The target is thioredoxin domain-containing protein from Acetobacter, and the binder is a minibinder of 76 residues.

Target sequence, possibly one domain of the protein: MAALAGRKPLRAATVDDAPVAPWQIAVHAPQILPTLTFTDSSGDERDLISFRGQPAILHLWATWCGPCVTELPALAALAPSLQKSGIVVIPVAVDHLGPQKVPPFLARLNLRDFTSFYDTRAGISAALEEQSLPFTLLLNHDMQEVGRHAGPVRWDDPDAVASLRRLLA

Starting binder, the first reference: MRKISIFVIYRNIVVILYKNGDIEEREFENEEHAKDFVSFMIGFIKLLGRDDVKKIITDDLEEAERIVEEFEKLHQ

Here is the predicted structure of the unmutated complex.
Amino acid sequence: MAALAGRKPLRAATVDDAPVAPWQIAVHAPQILPTLTFTDSSGDERDLISFRGQPAILHLWATWCGPCVTELPALAALAPSLQKSGIVVIPVAVDHLGPQKVPPFLARLNLRDFTSFYDTRAGISAALEEQSLPFTLLLNHDMQEVGRHAGPVRWDDPDAVASLRRLLA
Amino acid sequence: MRKISIFVIYRNIVVILYKNGDIEEREFENEEHAKDFVSFMIGFIKLLGRDDVKKIITDDLEEAERIVEEFEKLHQ
Repeated sequence: MAALAGRKPLRAATVDDAPVAPWQIAVHAPQILPTLTFTDSSGDERDLISFRGQPAILHLWATWCGPCVTELPALAALAPSLQKSGIVVIPVAVDHLGPQKVPPFLARLNLRDFTSFYDTRAGISAALEEQSLPFTLLLNHDMQEVGRHAGPVRWDDPDAVASLRRLLA
Repeated sequence: MRKISIFVIYRNIVVILYKNGDIEEREFENEEHAKDFVSFMIGFIKLLGRDDVKKIITDDLEEAERIVEEFEKLHQ
């Protein structure tokens, strides 16, 4: 670790934040969110509210975020099972050049079937006043927030689908 | 959140200099990731209404160290 100006490098304190199990995500009564928008791979804008009708998990990540990348294969593996259970997974990359950077990055991870939306201007993070990554919102079928977690999640936990179904049913 | 004054990017390391004099260092996998993190943070800060954050990029370790040292002196 480099030590600039004679200071010890900051420890990766976020690495000391062990991932939580999905059932450990703090939940609360439904709360109405501000407008949240993001874009698809074609640059077309989507509003979170357009996903009404099914519970969802909104997941903010970035290619430059080490903990995000570490958990991404597990999230990608879980997403089809969640979809079969009626839960939409909405991954949103916050990379500044996300549409250009993310697809080849996913290909290098052998995750070509995993697709992401984009928020290249940090608009979601600003609207939520939350800069931490990875970041997870739990959303009921009206797209109201029922839980949130800043930091990694053990998406490969054996009880992940059952827990999320129960939290979001 | 502590208000950030300056991001100093030295290769894969970002030094965050806060207006209150605090200093934080983060290491990324490479320089591209360090720059992308800073771009995200500046975008976030601008959307929260601030436009006074500076970004300094250098590949000279001694220059990076001098910037941090001078910042520390100003906040003693």

The structures and the changes in binding described here are a computational model's predictions; none of them has been observed in an experiment.

The first variant carries two swaps in helix 1 of the binder, F37D and L48Q, and is predicted to weaken binding greatly. In the reference, Phe37 lies against the target's Trp64 and Leu48 against the target's Ala126. The model finds no reliable placement for the variant, so the new contacts are unknown. A likely reason is that a charged and a polar side chain replace two greasy ones at nonpolar contacts. The starting design remains the reference.

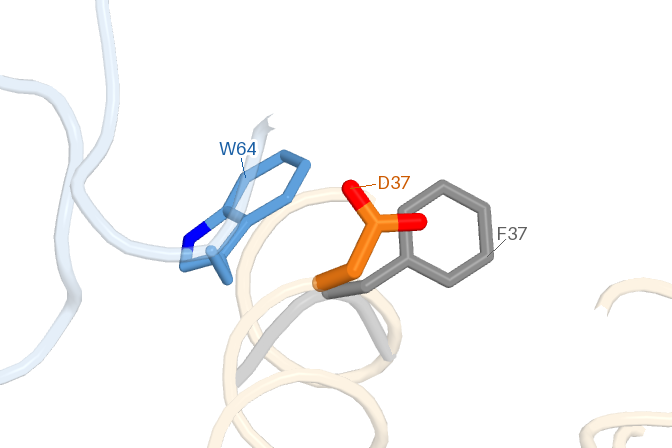
Binder swap F37D, laid onto the reference pose, with the old side chain in gray, the new one in orange and target residue Trp64 in blue. The close-ups each come from a single predicted structure, whose polar contacts are dashed; the description keeps to bonds found in a majority of the models.

The next variant combines E24Q and E25K in strand 3 with F37I and M41Y in helix 1. It is predicted to weaken binding greatly, and again no dependable pose emerges. Before the swaps, Glu24 has no lasting contact, Glu25 lightly touches the target's Ala3, Leu4 and Leu10, Phe37 covers Trp64, and Met41 rests on the target's Gln131. Ile37 is greasy but not aromatic, which may suit Trp64 less well, though four swaps together leave the cause open. The reference is unchanged.

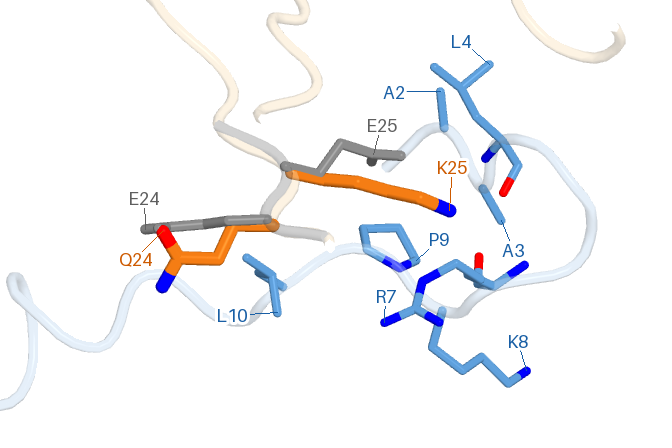
Binder swaps E25K and E24Q, laid onto the reference pose, near target residues Ala2, Ala3, Leu4, Arg7, Lys8, Pro9 and Leu10.

L48F in helix 1 and E65N in helix 2 make up the next variant, which is predicted to weaken binding by a large margin. Leu48 contacts the target's Ala126 in the reference, while Glu65 lies along the target's Leu4. With no trustworthy pose for the pair, neither swap can be singled out; the larger Phe48 may be hard to fit beside Ala126. The starting design stays in place.

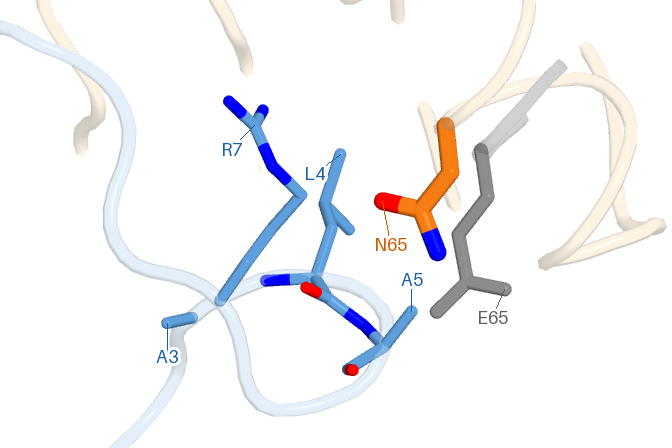
Binder swap E65N, with target residues Ala3, Leu4, Ala5 and Arg7.

A single swap in helix 1, F44V, comes next, and it is predicted to strengthen binding. Phe44 touches the target's Ser125, Ala126, Glu129 and Gln131. Val44 keeps all of these except Glu129, and the binder's Phe40 gains a contact with the target's Leu133. The smaller side chain may simply fit better among these mostly small and polar neighbors. Because the swap is made alone, the predicted gain belongs to it, and the F44V design becomes the reference.

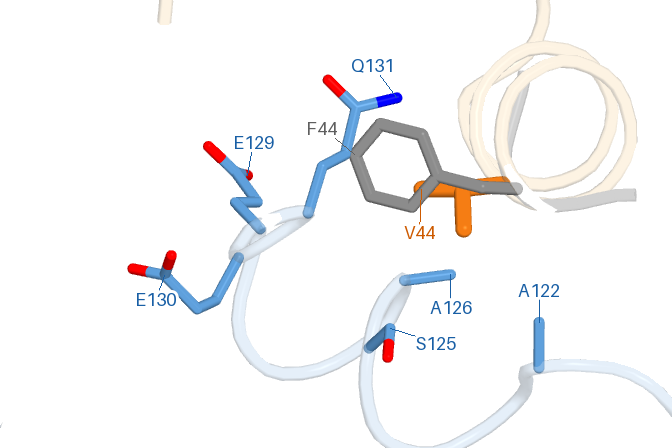
Binder swap F44V, with target residues Ala122, Ser125, Ala126, Glu129, Glu130 and Gln131.

H33Q, also a lone swap in helix 1, is predicted to weaken binding. His33 rests on the target's Trp64, and Gln33 still does. The binder shifts on the target, however, and its Asp36 ends up near the target's Asp95, where like charges repel. Losing an aromatic ring beside Trp64 may also count against glutamine. The F44V design remains the reference.

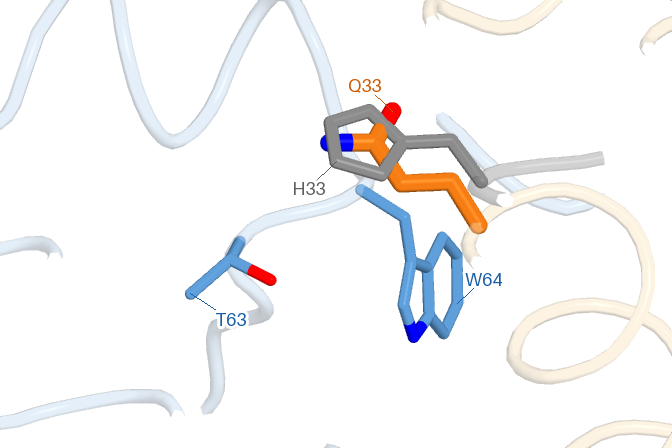
Binder swap H33Q, with target residues Thr63 and Trp64.

The same position changes again in a variant with G21L in strand 3 and H33V in helix 1, which is predicted to weaken binding greatly. Gly21 has no steady contact with the target, whereas His33 sits against Trp64. The model cannot place this variant reliably. Valine, like glutamine, removes the aromatic ring facing Trp64, but G21L could also contribute. The reference does not change.

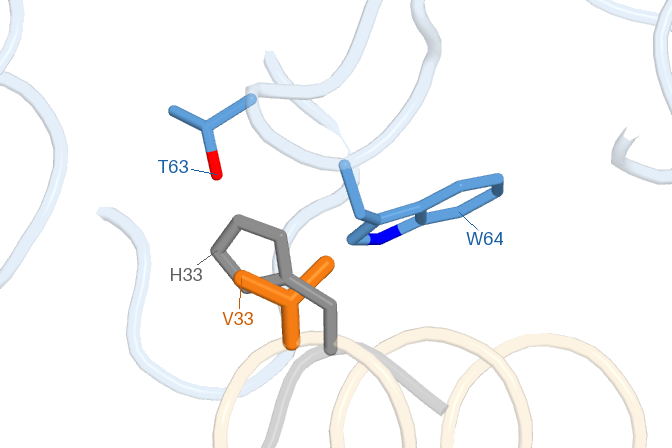
Binder swap H33V, with target residues Thr63 and Trp64.

Four swaps follow in one variant: E32R and F37L in helix 1, A64K and V68S in helix 2. Binding is predicted to weaken greatly. In the reference, Glu32 forms a salt bridge with the target's Lys101, Phe37 covers Trp64, Ala64 grazes Leu4, and Val68 makes no lasting contact. Although the new pose is unreliable, Arg32 would set positive charge against positive Lys101, a plausible part of the loss. The four effects cannot be separated, and the reference holds.

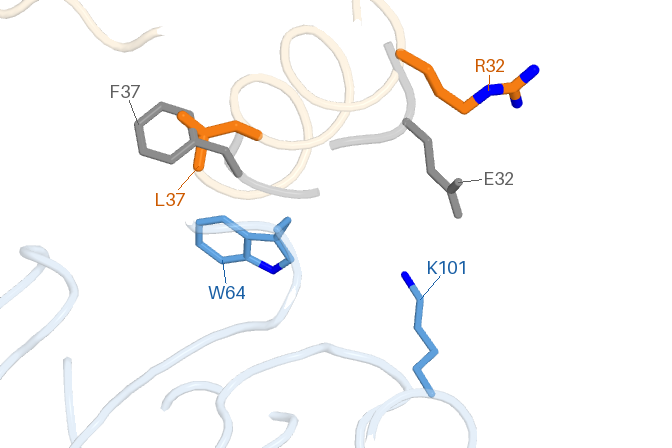
Binder swaps F37L and E32R, laid onto the reference pose, with target residues Trp64 and Lys101.

R2K, in the loop at the start of the binder, and F40L, in helix 1, form the next variant. It is predicted to weaken binding by a wide margin. Arg2 has no steady partner, but Phe40 reaches Trp64, Val94, Ala122, Ser125, Gln131 and Leu133 on the target. No dependable pose shows what Leu40 does instead. Leucine is greasy too, so the missing aromatic ring may matter, with some doubt because R2K is also present. The F44V design is kept.

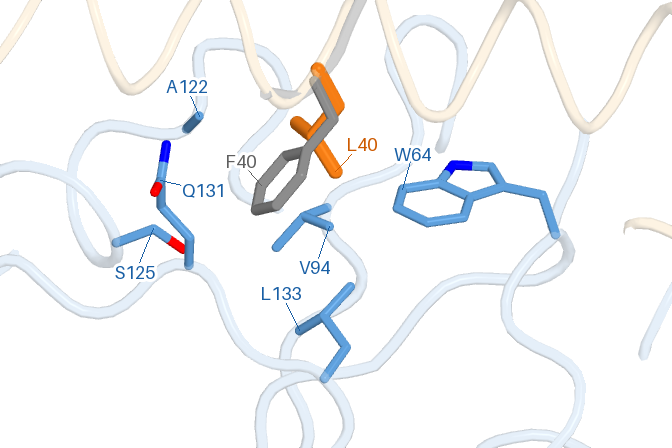
Binder swap F40L, laid onto the reference pose, with target residues Trp64, Val94, Ala122, Ser125, Gln131 and Leu133.

Position 40 changes once more in a variant carrying E25T, F40Y, A64S and E72G, and binding is predicted to stay about the same. Tyr40 keeps every contact of Phe40 and adds hydrogen bonds to the target's Ser125 and to the backbone of Gln131. Elsewhere, Thr25 exchanges Leu4 for Ala12, Ser64 loses a faint touch on Leu4, and Gly72 gives up Glu72's contact with the target's Arg7. The binder also shifts. The new hydrogen bonds may be offset by these losses at the edge. The reference is not replaced.

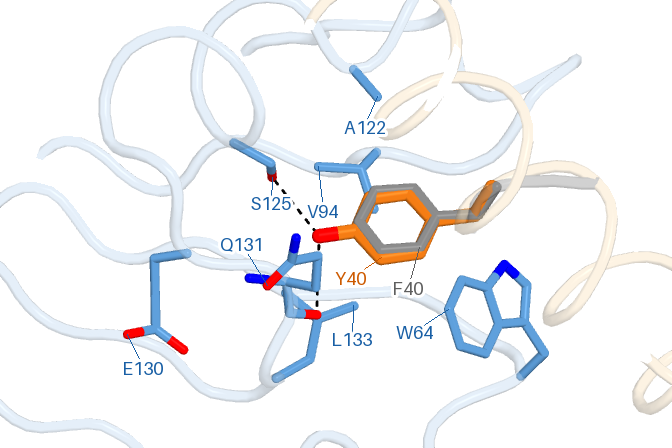
Binder swap F40Y, with target residues Trp64, Val94, Ala122, Ser125, Glu130, Gln131 and Leu133.

The following variant pairs F37V with M41Y, both in helix 1, and is predicted to weaken binding greatly. Phe37 lies on the target's Trp64 and Met41 on its Gln131 in the reference; the variant has no reliable pose to compare. Valine is smaller than phenylalanine and lacks its ring, so it probably covers Trp64 less well. M41Y is present as well, which keeps the cause uncertain, and the F44V design stays the reference.

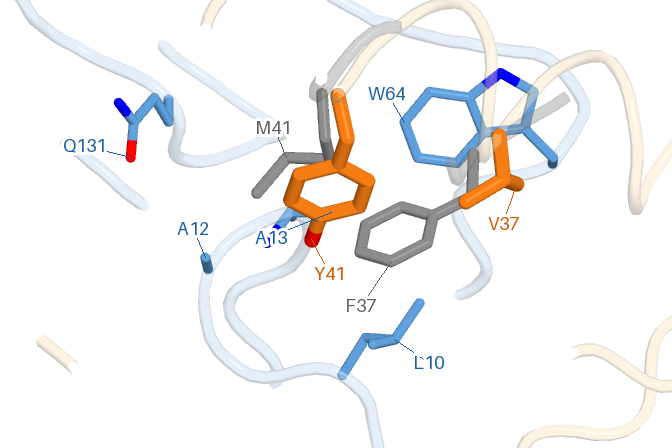
Binder swaps M41Y and F37V, with target residues Leu10, Ala12, Ala13, Trp64 and Gln131.

Next, H33F and F40Y are made together in helix 1, and the variant is predicted to strengthen binding. Phe33 keeps His33's contact with Trp64 and adds the target's Thr63. Tyr40 retains all of Phe40's contacts and again gains hydrogen bonds to Ser125 and to the backbone of Gln131, while the binder shifts slightly in its placement. An aromatic, uncharged side chain at 33 and a ring with a hydroxyl at 40 both suit their surroundings, but the pair shares the credit. This design becomes the reference.

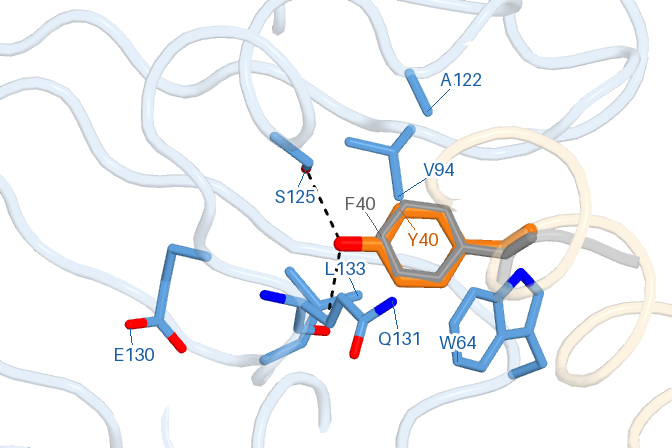
Binder swap F40Y, with target residues Trp64, Val94, Ala122, Ser125, Glu130, Gln131 and Leu133.

F33T then tests position 33 alone, and it is predicted to weaken binding greatly. Thr33 still meets Trp64 but loses Thr63, and a new contact between the binder's Glu24 and the target's Ala13 does not make up for it. Threonine is small and has no ring, so it likely covers Trp64 poorly. Phe33 therefore stays in the reference.

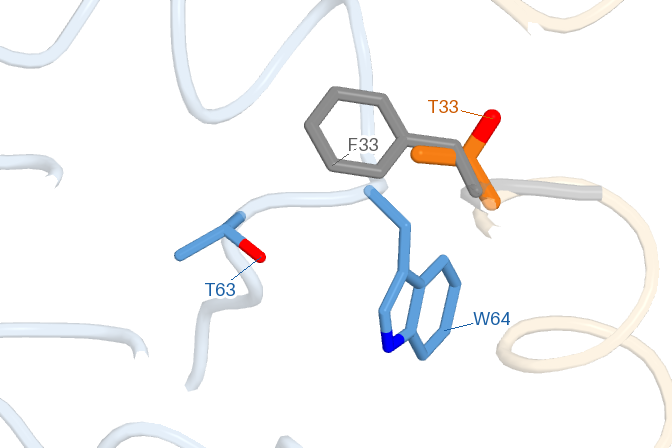
Binder swap F33T, with target residues Thr63 and Trp64.

Four helix 1 swaps enter together in the next variant: S39V, M41R, G43D and L47G. It is predicted to strengthen binding. Val39 now meets the target's His96, where Ser39 had no steady contact. Arg41 keeps Met41's contact with Gln131 and adds a hydrogen bond to it. Asp43 lies against the target's Arg121, an attractive pairing of opposite charges, where Gly43 touched nothing steadily. Gly47, by contrast, hardly reaches Ala126, and Val44 lets go of that residue, while Leu48 gains Glu129. The new contacts may outweigh the lost ones, though no single swap can claim the gain. The design with all four becomes the reference.

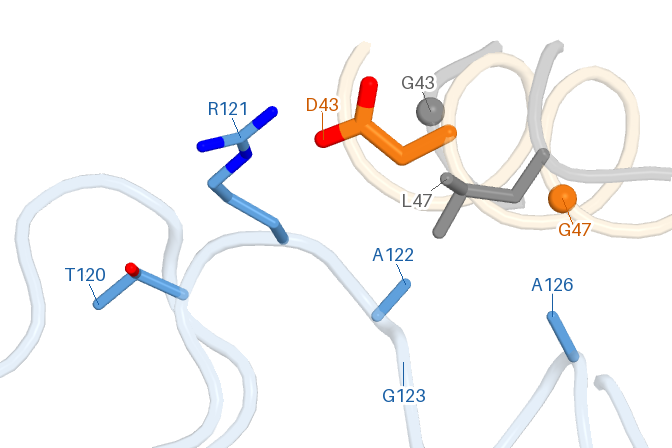
Binder swaps L47G and G43D, with target residues Thr120, Arg121, Ala122, Gly123 and Ala126.

A lone swap in strand 2, I13L, is predicted to make no real difference to binding. Ile13 only brushes the target's Ala2 and Leu4, whereas Leu13 settles more firmly on Leu4. At the same time, the binder's Glu25 loses its contact with Ala3 and its hydrogen bond to the backbone of Leu4. Gain and loss may roughly cancel. The reference keeps Ile13.

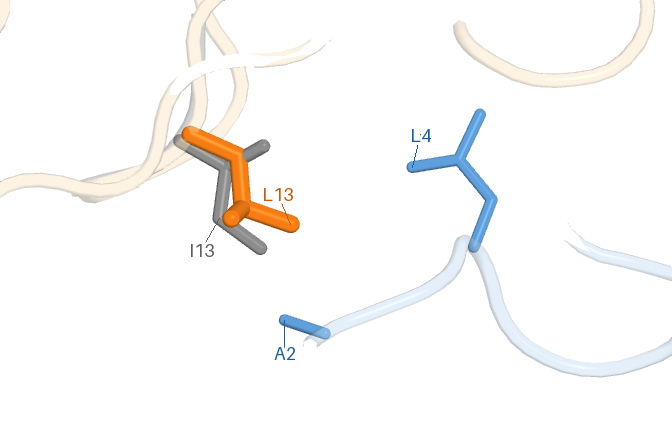
Binder swap I13L, with target residues Ala2 and Leu4.

Y10R in strand 1, I23E in strand 3, and D36E and L48F in helix 1 are combined next, and the variant is predicted to weaken binding. Arg10 has only a weak hold on the target's Leu4, which Tyr10 covers, and Glu23 loses Ile23's slight touch on Leu10. Glu36 keeps both the contact with Trp64 and the salt bridge with Lys101, and Phe48 keeps Ala126 and Glu129. The listed losses thus fall at 10 and 23, where charge replaces less polar side chains near leucines, but the contacts cannot clear the other two swaps. The reference stands.

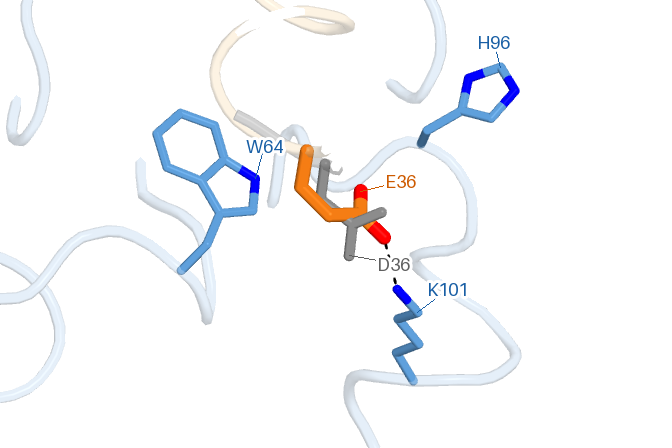
Binder swap D36E, with target residues Trp64, His96 and Lys101.

The next variant joins E27R in strand 3 to Y40I in helix 1 and is predicted to weaken binding greatly. Glu27 has no steady contact, while Tyr40 holds six target residues and makes two hydrogen bonds. No reliable pose is found for the variant. Isoleucine has neither a ring nor a hydroxyl, so it cannot replace what Tyr40 offers, although E27R may add to the loss. Tyr40 remains in the reference.

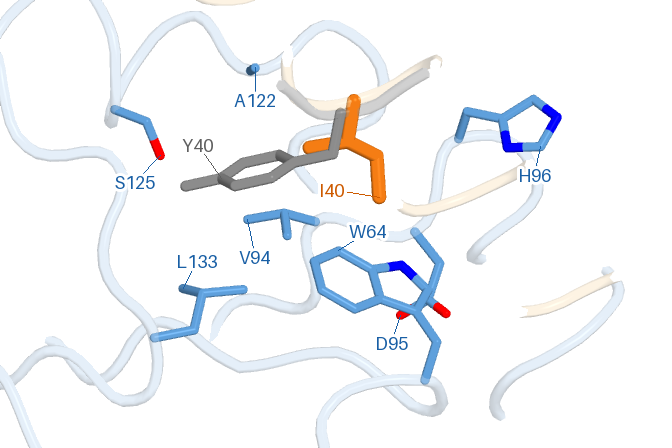
Binder swap Y40I, laid onto the reference pose, with target residues Trp64, Val94, Asp95, His96, Ala122, Ser125 and Leu133.

Finally, E27V in strand 3 and V39L in helix 1 are swapped together, with binding predicted to remain about level. Val27 is as free of steady contacts as Glu27, and Leu39 stays against the target's His96 just as Val39 does. The binder's Val68 picks up a contact with Arg7. One greasy side chain replacing another at 39 plausibly changes little. The reference is retained.

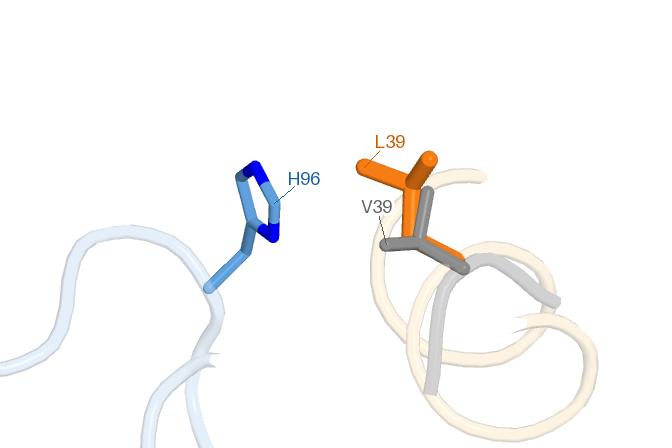
Binder swap V39L, with target residue His96.

The best design overall is therefore the one that brought in S39V, M41R, G43D and L47G, on top of F44V, H33F and F40Y. Compared with the starting design, it is predicted to bind far more strongly.

Final binder: MRKISIFVIYRNIVVILYKNGDIEEREFENEEFAKDFVVYRIDVIKGLGRDDVKKIITDDLEEAERIVEEFEKLHQ

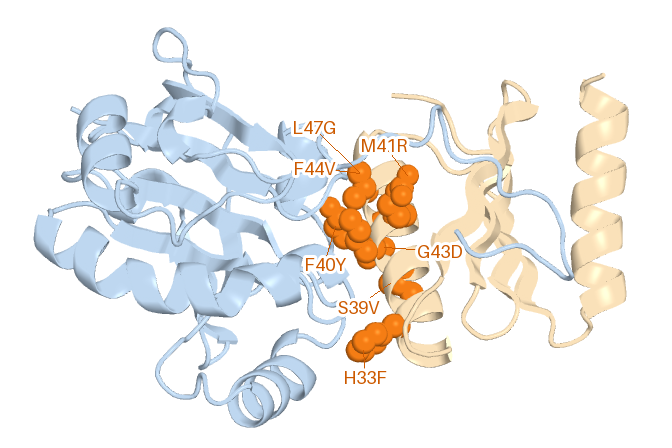
The whole final complex, with the target in pale blue, the binder in pale orange, and the side chains that differ from the start as orange spheres.

For this target, the predictions favor a binder whose helix 1 carries most of the interface. Its center is the target's Trp64, met by Phe33, Phe37, Asp36 and Tyr40. Position 33 calls for an aromatic side chain: phenylalanine is in the best design, and glutamine and threonine each fare worse when tested alone. Position 37 appears to want phenylalanine, since aspartate, isoleucine, leucine and valine all appear in much weaker variants, though always with other swaps. At 40, a ring seems important and tyrosine's added hydrogen bonds look useful; leucine and isoleucine occur only in variants with large predicted losses, again in company.

Around that center, charge and size matter. Acidic Glu32 and Asp36 suit the target's Lys101, and a positive side chain at 32 is best avoided. Valine at 44 is the clearest single improvement, favoring a modest greasy side chain over a bulky ring. Val39 beside His96, Arg41 beside Gln131 and Asp43 beside Arg121 are promising, but they arrived together with L47G, so their separate worth is unknown. Leucine at 48 is the safer choice, because both variants with phenylalanine there, and the one with glutamine, are predicted to bind less well.

The binder's strands and helix 2 add a lighter edge, where Tyr10 and Leu61 cover the target's Leu4, Glu25 bonds to its backbone, and Glu72 pairs with Arg7. Changes here can be tolerated, as I13L shows, but putting charge against the leucines finds no support in these predictions.